A phenylalanine on a β-strand of GldH, a gliding motility lipoprotein from Bacteroidales, presents its ring to an 87-residue minibinder. All structures and binding effects described here are computed, and none has been measured.

Target sequence: MPDEGWMENTPISFAPEYGDSTITYDITFSVRHSASYSYGNLNLVLDFIAADGNVDRKNLNFAISDEFGNFKGGGFGDYYQRSQLVVSDVKPDDVSKIVVWPAMTGCKTLTGIHNLGITITPHRK

Starting binder: MSLEEKAEKIYDRMDDFLEENGFELTLDEEDGSMSLSRPPKGDGEDNEIYVKIKYDDDGLTYEVWVDPNHGDVYKAFQEVLLEIEEQ

A model of the two together, with the target as the first chain:
């Protein structure tokens, strides 16, 4: 079965769900990749979009393999997972939408990415 | 809104959508969570879409996983979910 991959011009948009709107939240971004992923890292661009339309763009890098070529992520069945806290202590209106693009230079179709993940948790002080 | 109430609203509004699109809704009362997954029982490791809502002492945790090749189905799901929340 051919792996169609993730095309550079096809972003994924997340619409976060929040509970209590009067508190702040932390947002963690995660990736799962197969053993066939061929790069040592993963570069992404994330647009954090506020309810008023303001856009905060961040570049995100995951180290996928160590210096010996071993995957750094913990196993999830046949896949490997990496996670990063990308935004902390934010109100729901400050991040109402998150748009994610692959940003691997010279790569029009990125293969080996199984999932993109967003986790939103209440911020603890 | 309780986890059971949220699950009921999703089921009542989205039942045809979930069935037609191959989603499974699961309540885990011990964990205090609700999850939606496509496929329902893939290989256990191969979720195209997975959404989990969990209530604990600190509030609501929201977790979503999307296969980037199935973004259109996730987008359609989000549009229906927003309609439910507006009611």

That residue, Phe14, touches the binder's Val64, Val66 and Tyr74. The binder's fourth strand pairs with the target's backbone at Leu116, Ile118 and Ile120. Each variant is made from the best design so far, called the parent, and is compared with it. All mutations are in the binder.

The first mutation is Glu45→Leu, in a loop. The glutamate rests on the target's Gly77 and Tyr79, near the like charge of Asp78, and makes a backbone hydrogen bond to His114. The predicted effect on binding is neutral, so the parent stays. Leucine lies against the target's Arg32 and Phe76 and forms backbone bonds to His114 and Asn115. The loop seems to trade one set of contacts for a comparable one.

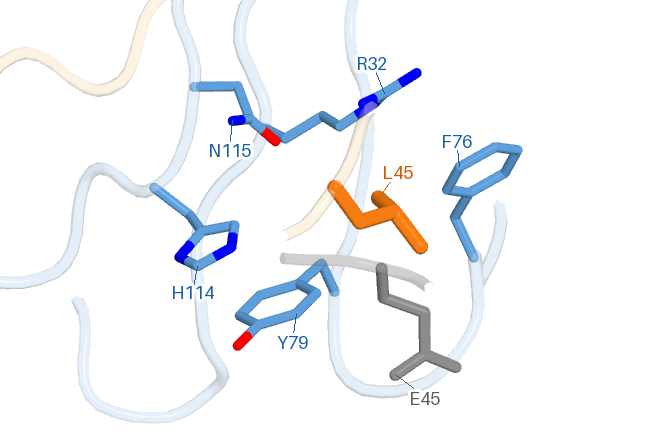
Glu45→Leu near the target's Arg32, Phe76, Tyr79, His114 and Asn115, with the old side chain gray, the new one orange and target residues blue. Each close-up shows one of several predicted models, with close polar atoms joined by dashes; the text counts only contacts that most of the models share.

Tyr74→Leu alters a residue of the second helix that lies against the target's Phe14. The predicted affinity exceeds the parent's, and this variant becomes the parent. Leucine keeps the contact, while the binder's Gln78, one turn along, now touches Phe14 and hydrogen-bonds to the backbone of the target's Ser13 and Ala15. The smaller side chain probably lets the helix settle closer.

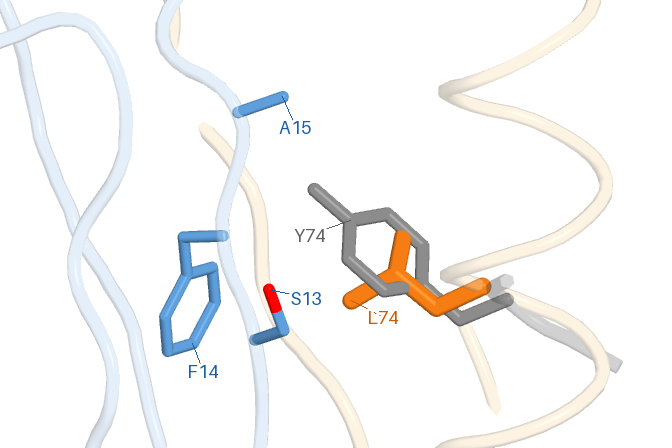
Tyr74→Leu with the target's Ser13, Phe14 and Ala15.

Asp58→Tyr and Gln78→Met are introduced together. Asp58, in a loop, touches the target's Pro122 and forms a salt bridge with Arg124, while Gln78 makes the contacts just described. With both in the sequence, affinity is expected to be lower, and the pair is dropped. Tyrosine still meets Arg124, through packing and a hydrogen bond, but methionine only grazes Ser13 and Ala15, and the binder's Leu74 leaves Phe14. Losing the amide that bonds to the target's backbone is a plausible cause, although neither mutation is tested alone.

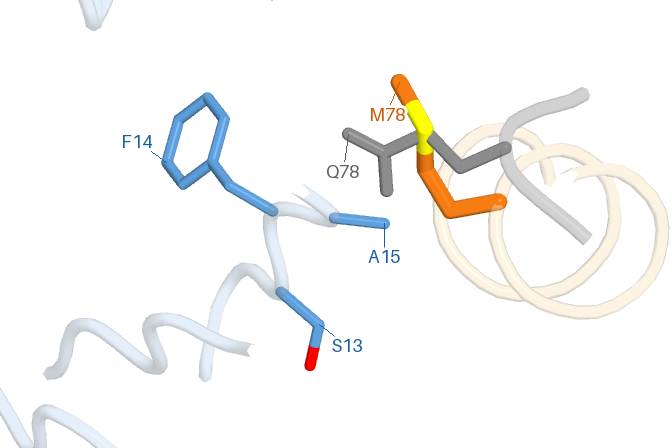
Gln78→Met with the target's Ser13, Phe14 and Ala15.

Asn47→Ala shortens a loop residue that makes a backbone hydrogen bond to the target's Asn115. No effect on binding is predicted, and the parent is kept. Alanine makes the same bond, which suggests that the asparagine side chain adds little.

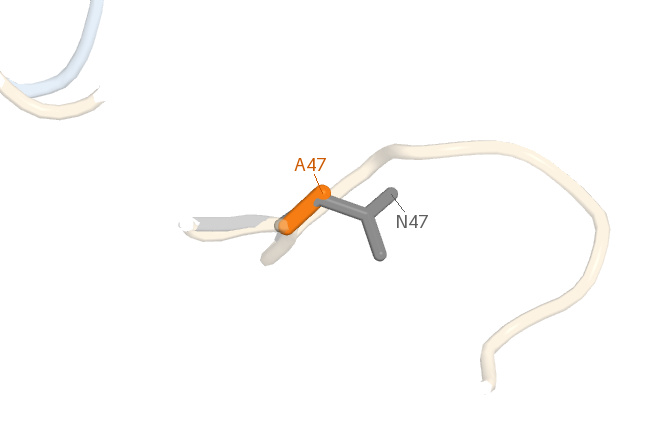
The binder's Asn47→Ala mutation.

Gly44→Met adds a side chain where the same loop hydrogen-bonds through its backbone to the target's Arg32. The computed affinity roughly equals the parent's, so glycine stays. The bond disappears, and methionine only brushes the target's Phe76. That bond appears dispensable.

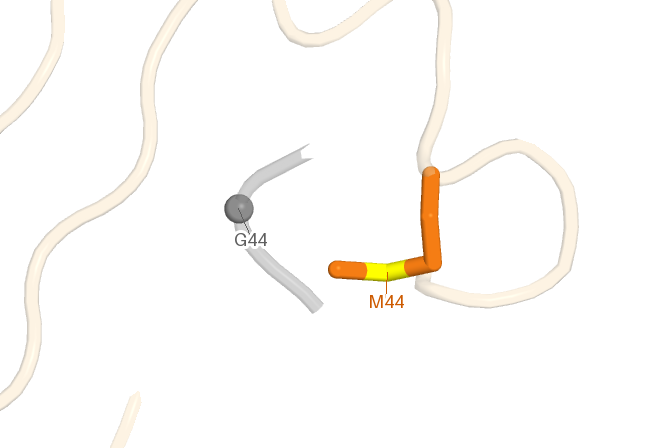
Gly44→Met, with the old binder laid onto the new pose.

Asp46→Glu lengthens an acidic loop residue that hydrogen-bonds to the target's Tyr79. With glutamate in place, affinity is expected to be about the same, and the parent is unchanged. The longer chain lies against Tyr79 instead, and the binder's Gly44 loses its bond to the target's Arg32. This loop apparently does not need an exact hydrogen-bond geometry.

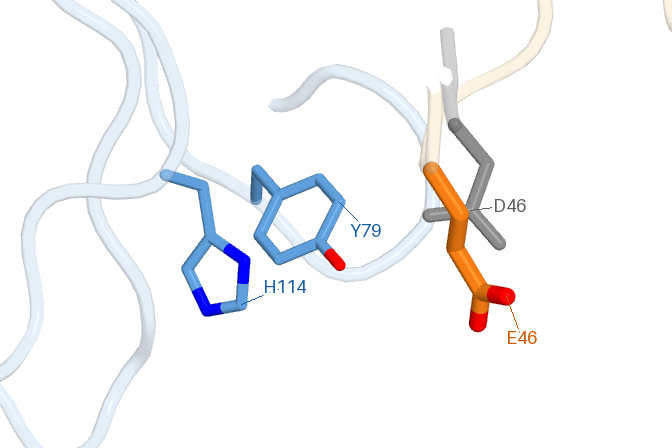
Asp46→Glu with the target's Tyr79 and His114.

The next variant combines Gly44→Ser and Asn69→Ser. Gly44 has its backbone bond to the target's Arg32, while Asn69, in another loop, skims the target's Glu4 and Gly5. The pair is predicted to be neutral and is not adopted. Ser44 preserves the bond, and Ser69 makes no lasting contact, so there is probably little to gain or lose.

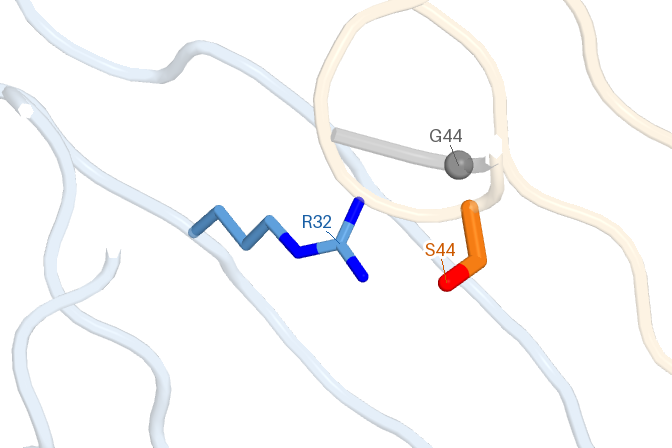
Gly44→Ser with the target's Arg32.

Tyr62→His falls in the pairing strand. The tyrosine lies against the target's Pro16, Glu17 and Ile120, and its backbone bonds to that of Ile120. The modelled affinity is on a par with the parent's, and tyrosine is retained. Histidine keeps the strand pairing, rests on Glu17 and hydrogen-bonds to its backbone, though the binder's Lys6 loses a salt bridge to that residue. The new bond may compensate for the reduced packing of a smaller ring.

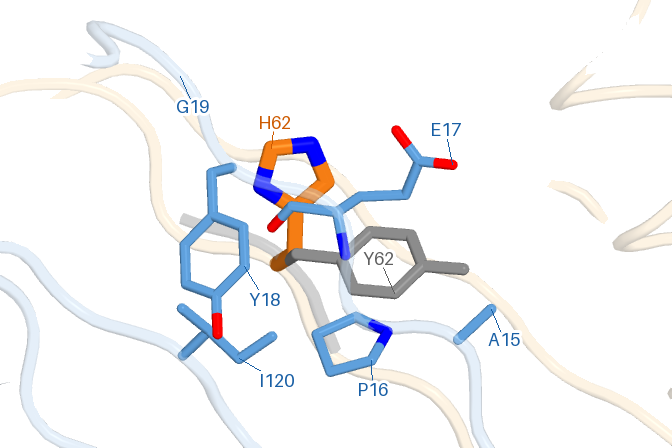
Tyr62→His with the target's Pro16, Glu17 and Ile120.

Asp58→Arg reverses the charge of the residue that touches the target's Pro122 and pairs with Arg124. After this mutation, predicted affinity is essentially unchanged, and the parent stands. The new arginine lies against Arg124 despite their like charges. The salt bridge therefore seems to be worth little, as is common where water can screen the charges.

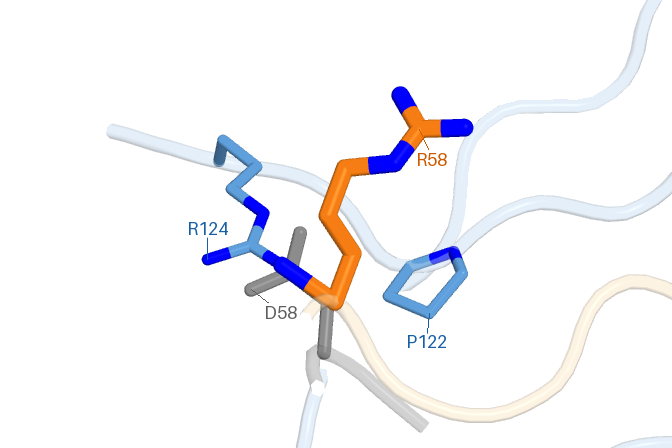
Asp58→Arg with the target's Pro122 and Arg124.

Glu45→Asp is combined with Glu85→Arg. In this parent, Glu45 touches the target's Phe76 and makes a backbone bond to His114, while Glu85, in the binder's tail, sits near the like charge of the target's Glu17. The computed effect is negligible, and neither is kept. Asp45 loses steady contact, whereas Arg85 forms a salt bridge with Glu17. The two changes may cancel, or both may be unimportant.

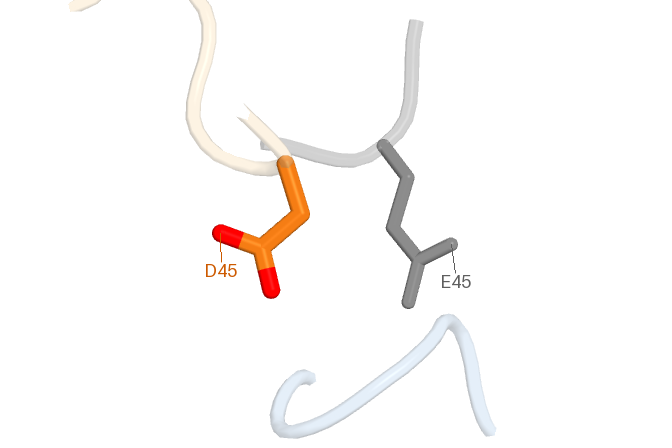
Glu45→Asp, with the old binder laid onto the new pose.

Tyr11→Lys, in the first helix, comes with His70→Tyr, in a loop. Neither original residue has a steady contact with the target. The pair gives a higher predicted affinity than the parent, and both mutations are carried forward. The new residues make no steady contact either, and the only addition is between the binder's Pro68 and the target's Ile113. The contacts do not clearly explain the gain, and neither mutation can be credited alone.

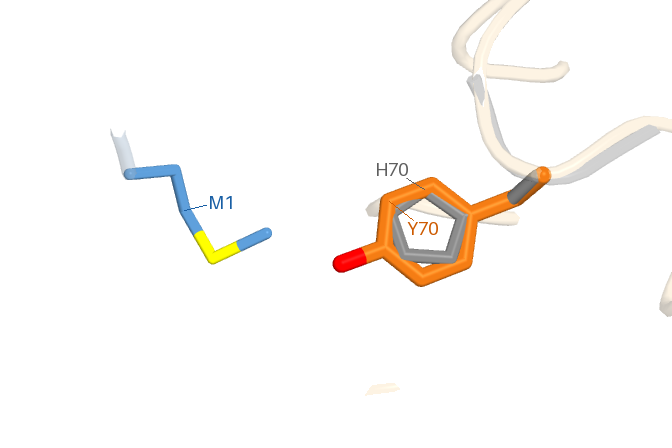
His70→Tyr with the target's Met1.

Glu63→Ala trims a residue of the pairing strand that lightly touches the target's Ile118 and Thr119. With alanine here, affinity is expected to hold level, so the parent remains. The methyl group rests on Thr119, and the binder's Asp46 loses its bond to the target's Tyr79. The glutamate's charge appears unnecessary.

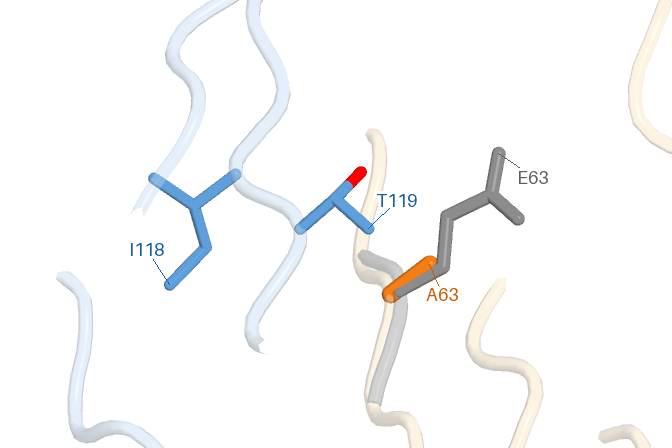
Glu63→Ala with the target's Ile118 and Thr119.

Leu81→Lys changes a residue just beyond the second helix that grazes the target's Glu17. The predicted effect is favorable, and this variant becomes the parent. Lysine also only grazes Glu17, but the binder's Leu82 and Glu83 now make backbone hydrogen bonds to it, and Leu82 packs against it. The binder's Glu85 no longer sits near that acid, and Lys6 gives up its salt bridge to it. The gain probably comes from a rearranged tail, perhaps encouraged by the added positive charge.

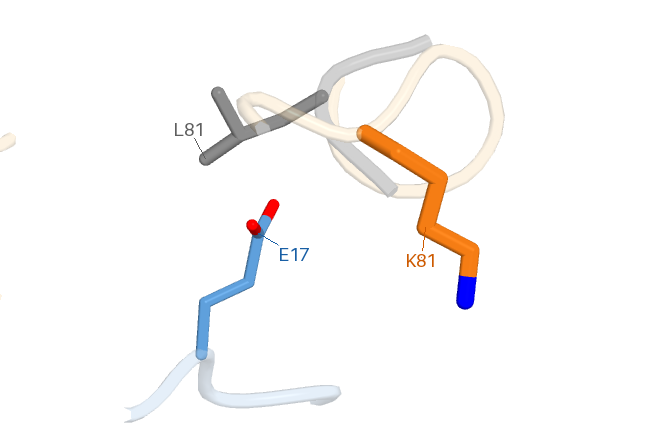
Leu81→Lys with the target's Glu17.

Tyr62→Ile replaces the ring that lies on the target's Pro16, Glu17 and Ile120. The predicted affinity trails the parent's by a wide margin, and the mutation is discarded. The backbone bond to Ile120 survives, but the side-chain packing is gone, and the binder's Leu74 and Gln78 both lose contact with the target's Phe14. Since histidine was tolerated in an earlier parent, the site seems to need a flat ring, whose reach a short, branched chain cannot match.

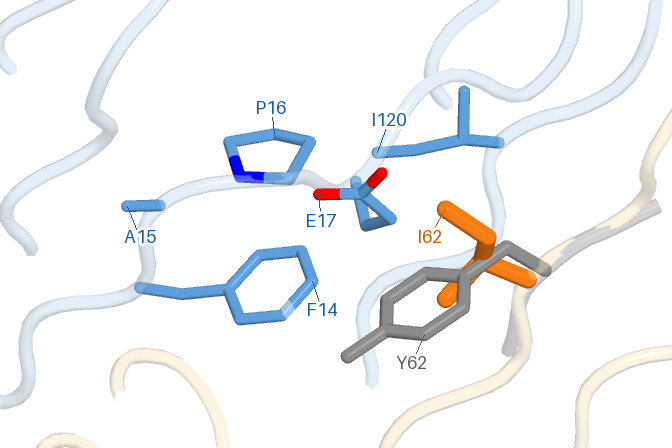
Tyr62→Ile with the target's Phe14, Pro16, Glu17 and Ile120.

Glu85→Arg is now made alone, in a parent where the glutamate touches the target's Gly19 and hydrogen-bonds to Ser21. Once arginine is in the sequence, affinity is expected to stay much the same, and the parent is kept. Arginine lies against Ser21 without the hydrogen bond. This end of the tail seems indifferent to the sign of the charge.

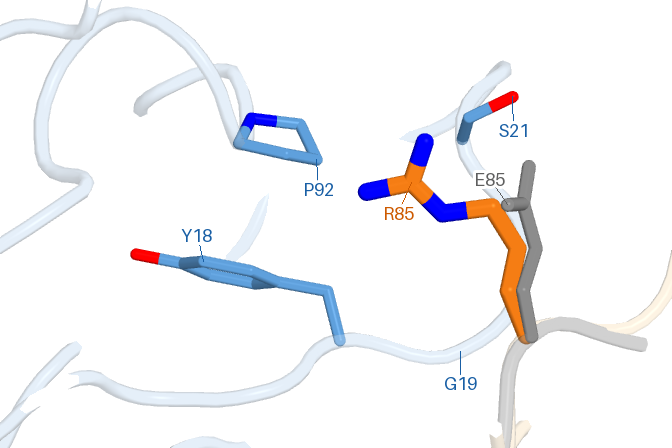
Glu85→Arg with the target's Tyr18, Gly19, Ser21 and Pro92.

Ile10→His alters a residue of the first helix with no steady target contact. The modelled effect on binding is unfavorable, so isoleucine stays. Histidine makes no steady contact either, and the binder's Glu85 loses its bond to the target's Ser21. That small change hardly explains the result, and a polar ring may instead disturb the binder's own packing.

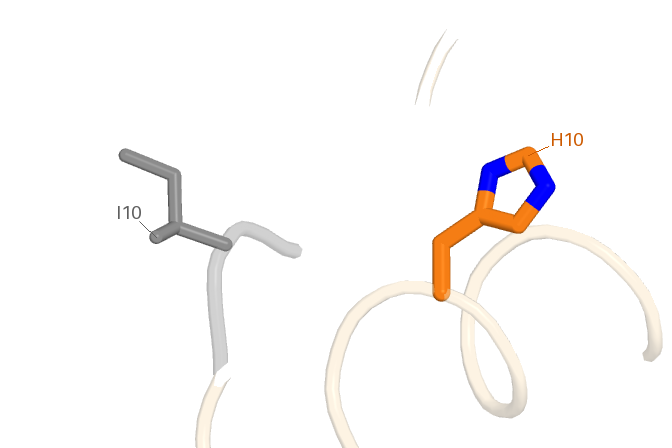
Ile10→His, with the old binder laid onto the new pose.

The best design carries Tyr11→Lys, His70→Tyr, Tyr74→Leu and Leu81→Lys. It is predicted to bind far better than the starting design, and its interface is modelled with confidence.

Final binder: MSLEEKAEKIKDRMDDFLEENGFELTLDEEDGSMSLSRPPKGDGEDNEIYVKIKYDDDGLTYEVWVDPNYGDVLKAFQEVKLEIEEQ

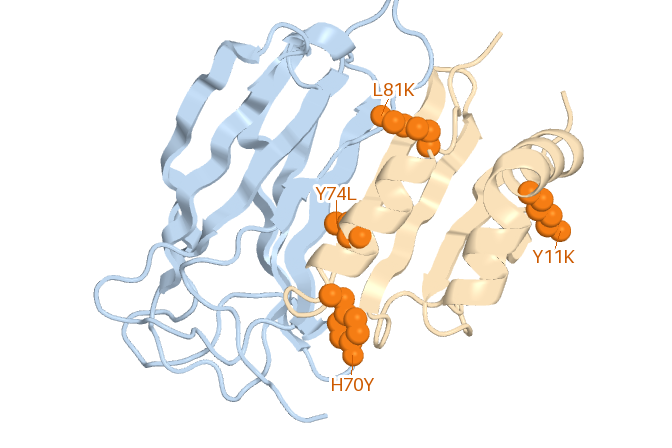
The final complex, with the target pale blue, the binder pale orange and the side chains that differ from the start shown as orange spheres.

The predictions favor a binder that pairs a strand with the target's Leu116, Ile118 and Ile120 and covers the neighboring surface. Binder position 62 needs a ring, tyrosine or histidine, against the target's Glu17. The binder's Val64 and Val66 meet the target's Phe14, Trp65 spans a patch that includes Ser30, Arg32 and Asn115, and Pro68 touches Trp6 and Ile12, although these four binder positions were never varied.

Beside the target's Phe14, the predictions prefer leucine to tyrosine at binder position 74, with Gln78 bonding to the target's backbone at Ser13 and Ala15. Near the target's Glu17 they prefer lysine to leucine at binder position 81, with the following residues bonding through their backbone. Lys11 and Tyr70 in the binder are supported only as a pair.

Binder positions 44 to 47, 63 and 85 tolerate the substitutions tried, as does position 58 with arginine, and changing charge pairs at these sites brings no predicted gain. The changes to avoid are isoleucine at 62, histidine at 10, and methionine at 78 combined with tyrosine at 58.